# A Minibinder Against a DUF7793 Protein

The target is a Bacteroidota protein containing DUF7793, a domain of unknown function, and the sequence used may represent only one domain of it. Its site combines an N-terminal strand and neighboring loops with a C-terminal helical surface rich in aromatic and aliphatic side chains.

Target sequence: MAHTLSTKLQEATIELSMGLYTIRFHAESVLDLNHVKRVEEARRELVRGGEGPVLVLIPKNVALVEQEALAWMGSPDAMAGVPARAIVVPSSIQVLRDRIRWALFKPSVAFRVFRNPQVAKGWVLDTWYDDQIGHEVDAFVGLESEE

Starting sequence of the 90-residue minibinder: DILNAENLTEAQREYIRRANRAHFLFQLHLRLRRLLSSPSFVAAVAAKNPSAPSLLSAKAQKMFDDYQRIKAQNEKEEAEDEARKKKKKQ

The predicted pose of the binder on its target:
């Protein structure tokens, strides 16, 4: 029988179910750089090890979403131990992909922004499993680092 | 079932860790078996290492066997916990 681990912060509720982390930001929360870093730290401490794919859900009635905070969640620091991250952003929030700002964070190819939570969940799980299968195949064909 | 992470015992944490591992292994086993059913994939990996198709098949089987072993362990622990609860109520 599957169990869901949960912890509630002021800004978000964090759940772990069947290996997928879900961060559900609360109504009227502020997603600035400091808040998203604190939430990610708490997510990593939910269980020992803290590794796995992450689905981030931003509510329609969020108070503020800074573009820098969105970009940071795809950065190497945020993606450490995270084989895939998907962020679901409501239609009321404009997502600005400033090439210069995003290049400074160097977002992972396993980081993606969505409008539809069901599509985002499917993508993040598939990306996670496909990454793991790739590592298994490479180990047996002797190509863990292709050159 | 929703469990508050702050109130978990180490046994509960280990049970959840094993359940997540079992689900992961089952999903990987399915995907690997699907790839191995593709003649083009098998040909591609065999071109790089002729033993790779059989090694990958053995890996998929081990993933499934490990999943079954972990599932059986968790089911046994649940049954023991249920039996213990019945003795306390008597």
């Amino acid at each position: 029988m599957a169990h869901t681990l949960s912890t509630k912060l002021q800004e978000a509720t964090i759940e772990l179910s069947m290996g997928l982390y879900t961060i559900r930001f609360h109504a009227e929360s502020v997603l600035d750089l400091n808040h998203v870093k604190r939430v990610e730290e708490a997510r990593r401490e939910l269980v020992r090890g803290g590794e796995g794919p992450v689905l981030v859900l931003i509510p329609k009635n969020v108070a503020l979403v800074e573009q820098e905070a969105l970009a940071w969640m795809g950065s190497p620091d945020a993606m450490a131990g995270v084989p895939a991250r998907a962020i679901v952003v409501p239609s009321s929030i404009q997502v600005l992909r400033d090439r210069i700002r995003w290049a400074l964070f160097k977002p992972s190819v396993a980081f993606r922004v969505f409008r539809n939570p069901q599509v985002a969940k499917g993508w993040v799980l598939d990306t996670w499993y496909d990454d793991q299968i790739g590592h298994e195949v490479d180990a047996f064909v002797g190509l863990e680092s292709e050159e | 079932d929703i469990l508050n992470a702050e109130n978990l015992t180490e046994a509960q944490r280990e049970y959840i860790r094993r359940a997540n591992r079992a689900h992961f292994l089952f999903q990987l086993h399915l995907r690997l078996r699907r790839l191995l059913s593709s003649p083009s994939f098998v040909a591609a990996v065999a071109a790089k290492n002729p033993s790779a198709p059989s090694l990958l098949s053995a890996k998929a089987q081990k993933m499934f066997d490990d999943y079954q072993r972990i599932k059986a362990q968790n089911e046994k622990e649940e049954a023991e916990d249920e039996a213990r609860k019945k003795k306390k109520k008597q």

All structures and binding outcomes described here are computed predictions, not measurements.

The binder's first residues form a strand that pairs with the target through backbone hydrogen bonds to Thr4 and Ser6. Its first helix lies across the target's Met18, Tyr129 and Ile133, while its second and third helices meet the target from Glu136 to Val141. Every substitution is made in the binder, and each variant is compared with the parent sequence, the best design up to that point.

## The strand pairing and the helical face

Arg13Gln leaves predicted affinity essentially unchanged. Arginine only grazes the target's Leu46, and glutamine is just as loosely associated with the target's Arg48. Neither appears to contribute much, and the starting design remains the parent.

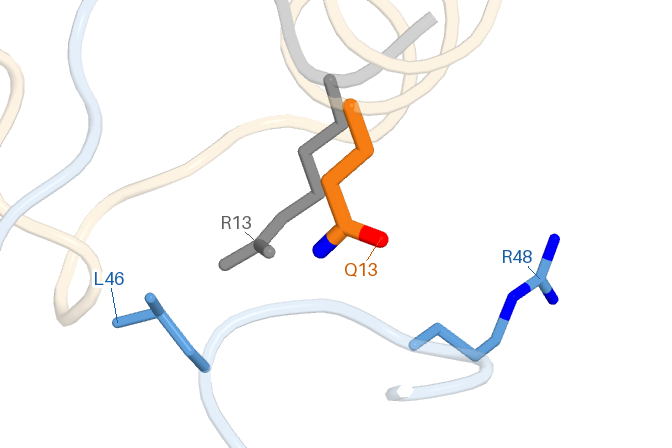
Arg13Gln near the target's Leu46 and Arg48, with the old side chain in gray, the new one in orange and target residues in blue. Dashes in these pictures mark polar contacts in a single prediction; a bond that most other predictions lack is treated as absent in the text.

With Ile2His, predicted affinity holds steady. Histidine rests against the target's Thr4, which isoleucine hardly reaches, but the added contact brings no evident benefit and the substitution is not kept.

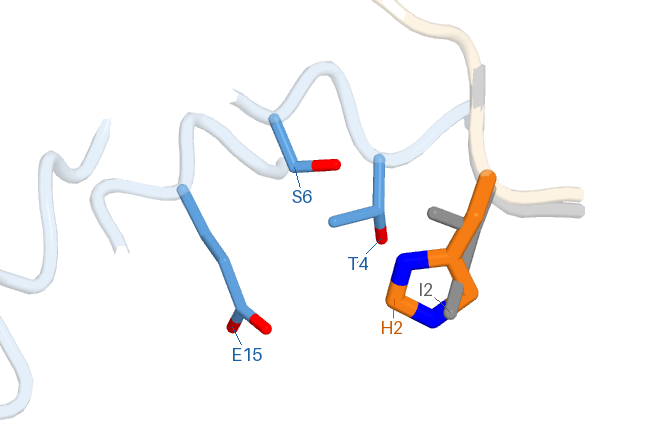
Ile2His beside the target's Thr4, Ser6 and Glu15.

The next variant combines Ile16Thr, Leu32Phe and Lys48Phe, and predicted affinity falls sharply. In the parent, these residues contact separate target patches: Ile16 meets His3 and Leu5, Leu32 meets Ile133, and Lys48 meets Val141 and Leu143. The variant has no reliably modelled binding position, so the loss cannot be traced to any one substitution.

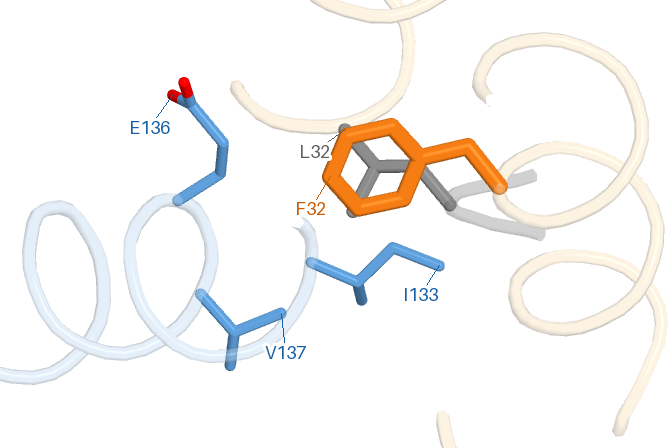
Leu32Phe with the target's Ile133, Glu136 and Val137.

Leu3Trp, Ala5Lys and Phe24Leu together produce no appreciable change in predicted affinity. Tryptophan preserves the strand pairing and the contact with the target's His3, and lysine adds a salt bridge to the target's Glu45. Leucine still meets the target's Trp128 and Tyr129 but loses Gln132. Gains and losses may cancel, and the parent stays as it is.

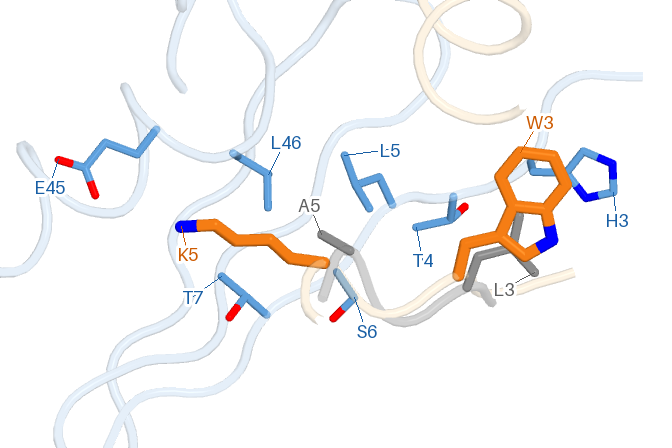
Leu3Trp and Ala5Lys along the target's His3 to Thr7, near Glu45 and Leu46.

When Leu3Arg, Leu28Met and Leu55Phe are combined, predicted affinity falls steeply. Arginine lacks the backbone hydrogen bonds that Leu3 makes to the target's Thr4 and Ser6, and it no longer lies against His3. Methionine keeps the target's Gln132 and Ile133 but loses Tyr129, while phenylalanine stays on the target's Phe140. Disrupted strand pairing is a plausible cause, although this variant does not isolate it.

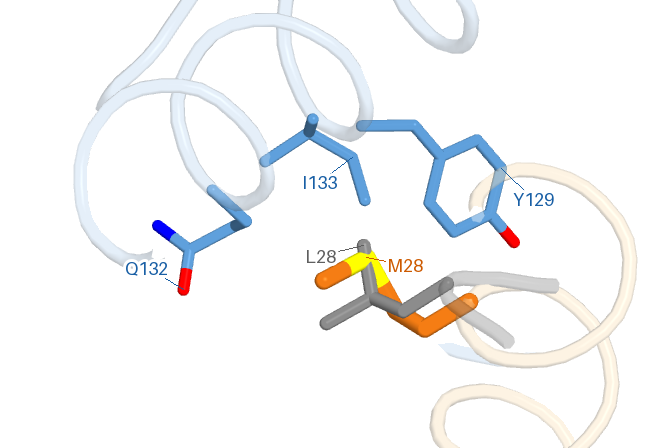
Leu28Met among the target's Tyr129, Gln132 and Ile133.

With Leu28Met alone, predicted affinity rises. Methionine contacts the same target residues as leucine, Tyr129, Gln132 and Ile133, so no new partner explains the gain. Its longer, unbranched side chain may simply fit this surface better. The result also suggests that the preceding loss involves Leu3Arg or Leu55Phe. Met28 becomes part of the parent sequence.

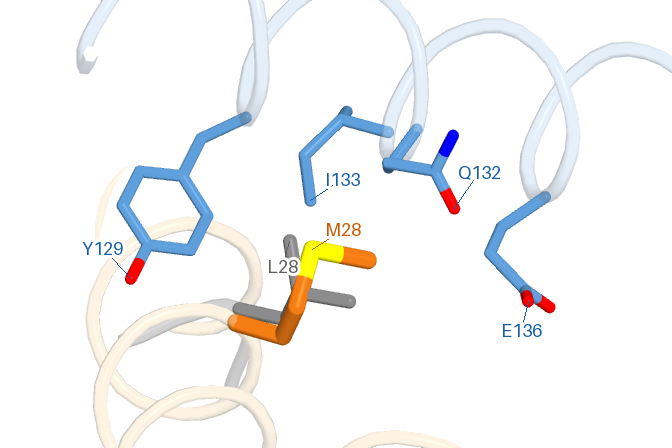
Leu28Met with the target's Tyr129, Gln132, Ile133 and Glu136.

## The loops and the patch around the target's Ile133

Asn4Ile makes little difference to predicted affinity. Both side chains merely brush the target's Leu5 and Ser6, so the hydrophobic replacement probably finds little to bury. Asn4 is retained.

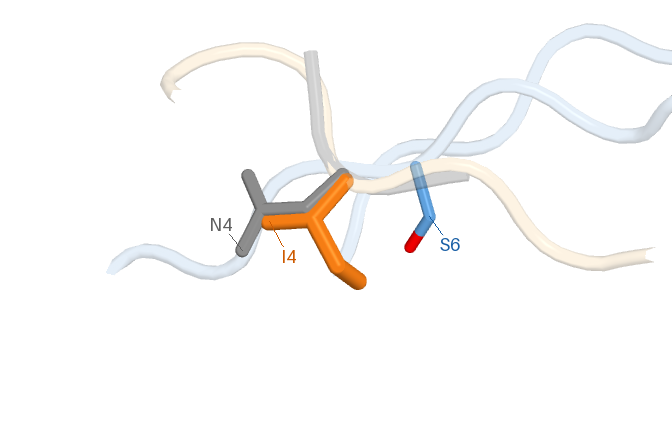
Asn4Ile next to the target's Ser6.

Ala5Gly causes a large fall in predicted affinity. The backbone hydrogen bond to the target's Ser6 survives, but the packing of alanine against the target's Leu5 is lost. Glycine also makes a backbone more flexible, which may loosen the end of the paired strand. The earlier tolerance of lysine suggests that having a side chain here matters more than having a small one.

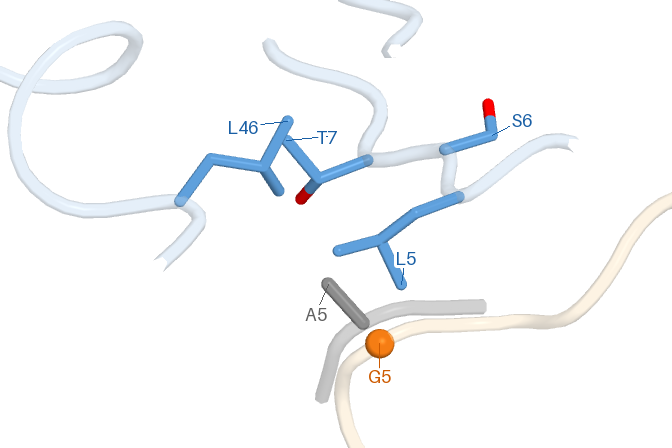
Ala5Gly near the target's Leu5, Ser6, Thr7 and Leu46.

For Glu6Gln with Gln27Val and Asn49Lys, predicted affinity falls a long way. In the parent, Glu6 scarcely reaches the target's Thr7, Gln27 lies against the target's Tyr129, and Asn49 hydrogen-bonds to the backbone of the target's Phe140. The latter two seem to have more to lose, but the modelled complex is too uncertain to show what happens.

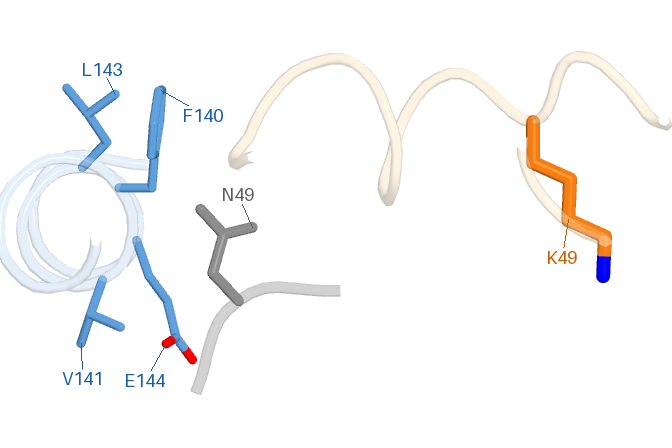
Asn49Lys, overlaid on the parent's pose, with the target's Phe140, Val141, Leu143 and Glu144.

Leu32Thr lowers predicted affinity markedly. Leucine packs against the target's Ile133, whereas the shorter, more polar threonine makes only glancing contact. The binder's Leu35 now touches that isoleucine but evidently does not compensate. Threonine is also less favorable in a helix, so both packing and helix stability may suffer.

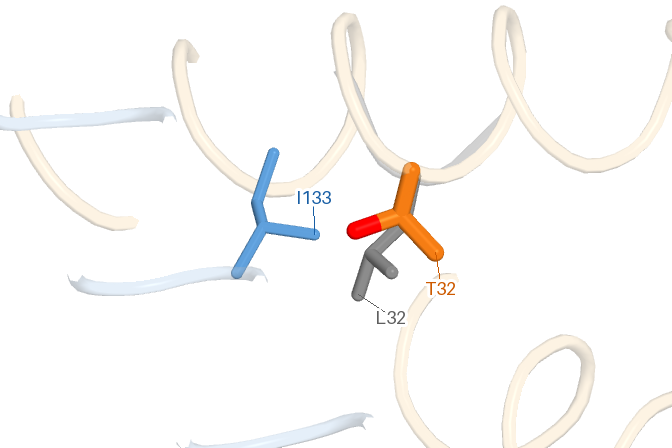
Leu32Thr opposite the target's Ile133.

After Glu6Ala, predicted affinity is about the same. The faint contact with the target's Thr7 disappears, suggesting that the glutamate is dispensable. Alanine offers no advantage and is not adopted.

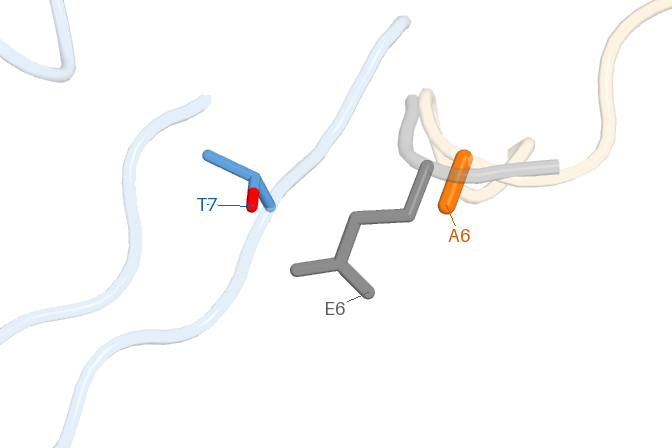
Glu6Ala beside the target's Thr7.

Arg31His brings a steep fall in predicted affinity. Histidine still packs against the target's Tyr129 and Ile133, but it is shorter and usually uncharged, and the salt bridge to the target's Asp126 is gone. The binder's Met28 also loses its contact with the target's Tyr129. Arginine probably suits this position because its long side chain covers nonpolar surface while delivering a positive charge to the aspartate. The parent keeps Arg31.

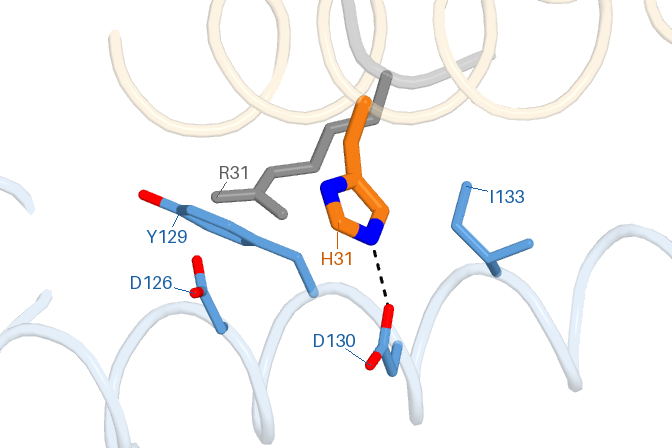
Arg31His with the target's Asp126, Tyr129, Asp130 and Ile133.

## The two ends of the site and the aromatic patch between them

Ala19Glu, Leu55Ser and Lys59Arg are introduced together, and predicted affinity rises. Ala19 has no persistent target contact, but glutamate packs against the target's Ala2 and His3 and hydrogen-bonds to the histidine, including its backbone. Serine maintains contact with the target's Phe140. Arginine, like lysine, lies against that ring and forms a salt bridge with the target's Glu136. The new bonds from Glu19 are an attractive explanation, although the credit cannot be divided. All three substitutions enter the parent sequence.

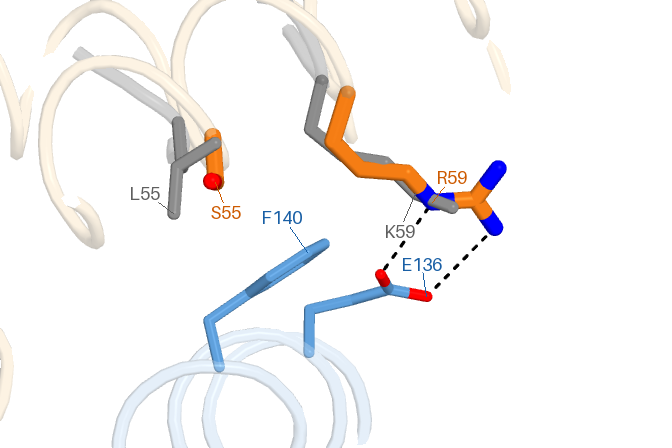
Lys59Arg and Leu55Ser beside the target's Glu136 and Phe140.

Predicted affinity barely responds to Glu6Asp. The shorter acid, like glutamate, only skims the target's Thr7, consistent with a peripheral role for this position. The parent is unchanged.

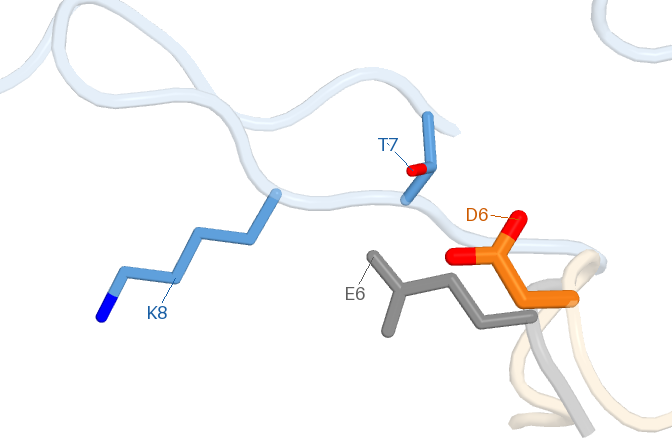
Glu6Asp near the target's Thr7 and Lys8.

With Tyr15Arg, Glu19Ala and Met28Leu, predicted affinity falls. Arginine loses the tyrosine's contact with the target's His3, and alanine gives up the glutamate's packing and hydrogen bonds in the same region. Leucine retains methionine's target partners, Tyr129, Gln132 and Ile133. Reversing two earlier substitutions may account for the decline, but a contribution from Tyr15Arg cannot be excluded.

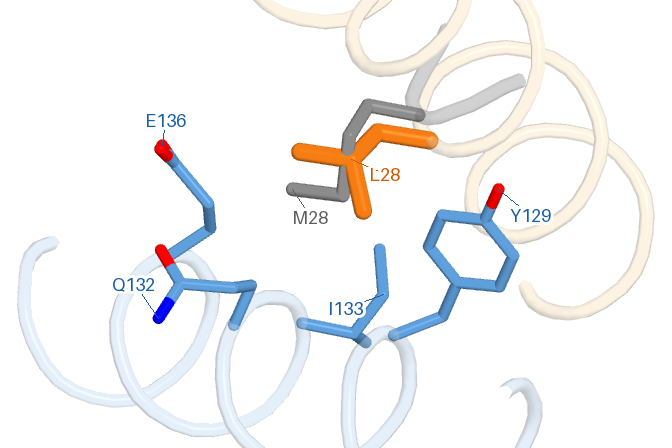
Met28Leu with the target's Tyr129, Gln132, Ile133 and Glu136.

The combination of Glu6Asp, Leu8Met and Phe24Arg lowers predicted affinity greatly. Aspartate now hydrogen-bonds to the target's Thr7, and methionine preserves leucine's contact with the target's Leu5. Arginine keeps the target's Trp128 but loses Tyr129 and Gln132. Since Glu6Asp alone is neutral, the likeliest cause is the exchange of a phenyl ring for a charged group on this aromatic patch, though Leu8Met may also play a part.

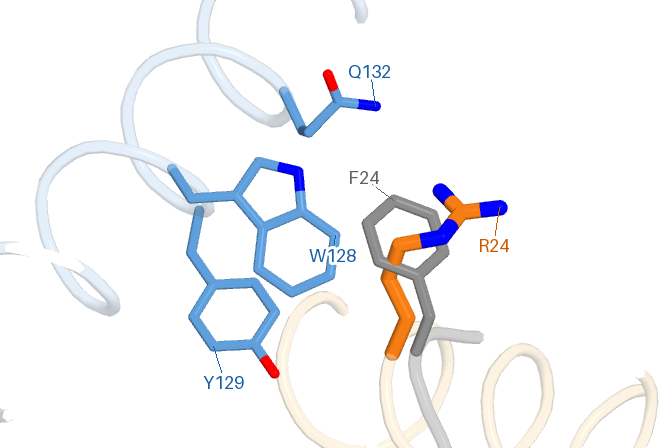
Phe24Arg against the target's Trp128, Tyr129 and Gln132.

Ile2Thr leaves predicted affinity level. Threonine packs against the target's Thr4, as histidine does at this position, and again there is no clear gain. The binder's Tyr15 loses contact with the target's His3 at no apparent net cost. Ile2 stays.

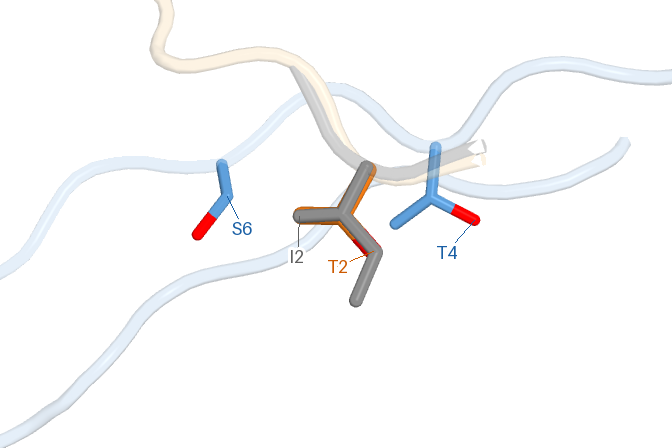
Ile2Thr beside the target's Thr4 and Ser6.

Val45Ile has no notable effect on predicted affinity. Both branched hydrophobic side chains rest on the target's Val141, and the extra carbon finds no new partner. Val45 is retained.

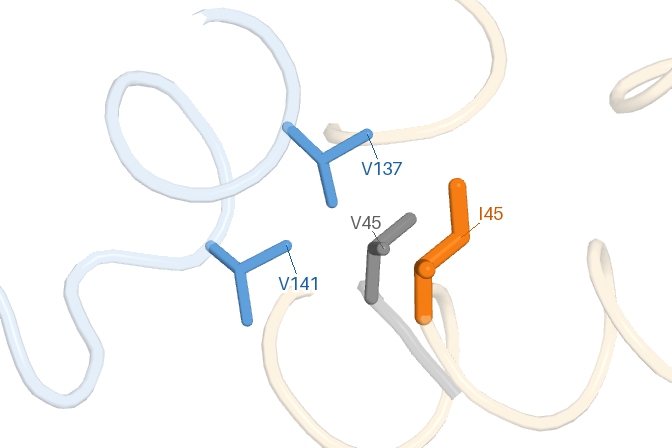
Val45Ile near the target's Val137 and Val141.

## The interface as a whole

The best design carries Ala19Glu, Leu28Met, Leu55Ser and Lys59Arg. Its predicted affinity is higher than that of the starting design, and its interface is modelled with confidence.

Final sequence: DILNAENLTEAQREYIRRENRAHFLFQMHLRLRRLLSSPSFVAAVAAKNPSAPSSLSARAQKMFDDYQRIKAQNEKEEAEDEARKKKKKQ

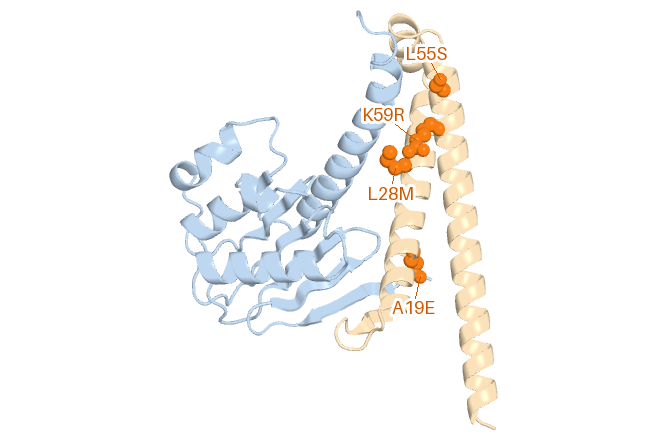
The final complex, with the target in pale blue, the binder in pale orange and the side chains that differ from the start as orange spheres.

At the target's N-terminus, the predictions favor intact backbone pairing through binder positions 1, 3 and 5, with a hydrophobic residue at 3 and a residue other than glycine at 5. Glutamate at 19 supplies hydrogen bonds to the target's His3, although its benefit is seen only alongside other substitutions.

On the target's helical surface, the predictions favor a hydrophobic side chain at binder position 24 and methionine over leucine at 28. They also favor Leu32 against the target's Ile133 and Arg31 reaching the target's Asp126. Farther along, the best design covers the target's Val137, Phe140 and Val141 with Phe41, Val45 and Leu56, bonds to the target backbone through Asn49, and pairs Arg59 with the target's Glu136.

The clearest substitutions to avoid are glycine at 5, histidine at 31 and threonine at 32, each of which alone greatly reduces predicted affinity. Arginine at 3 or 24 is suspect on the evidence of combined variants. The single substitutions tried at binder positions 2, 4, 6, 13 and 45 offer no predicted advantage.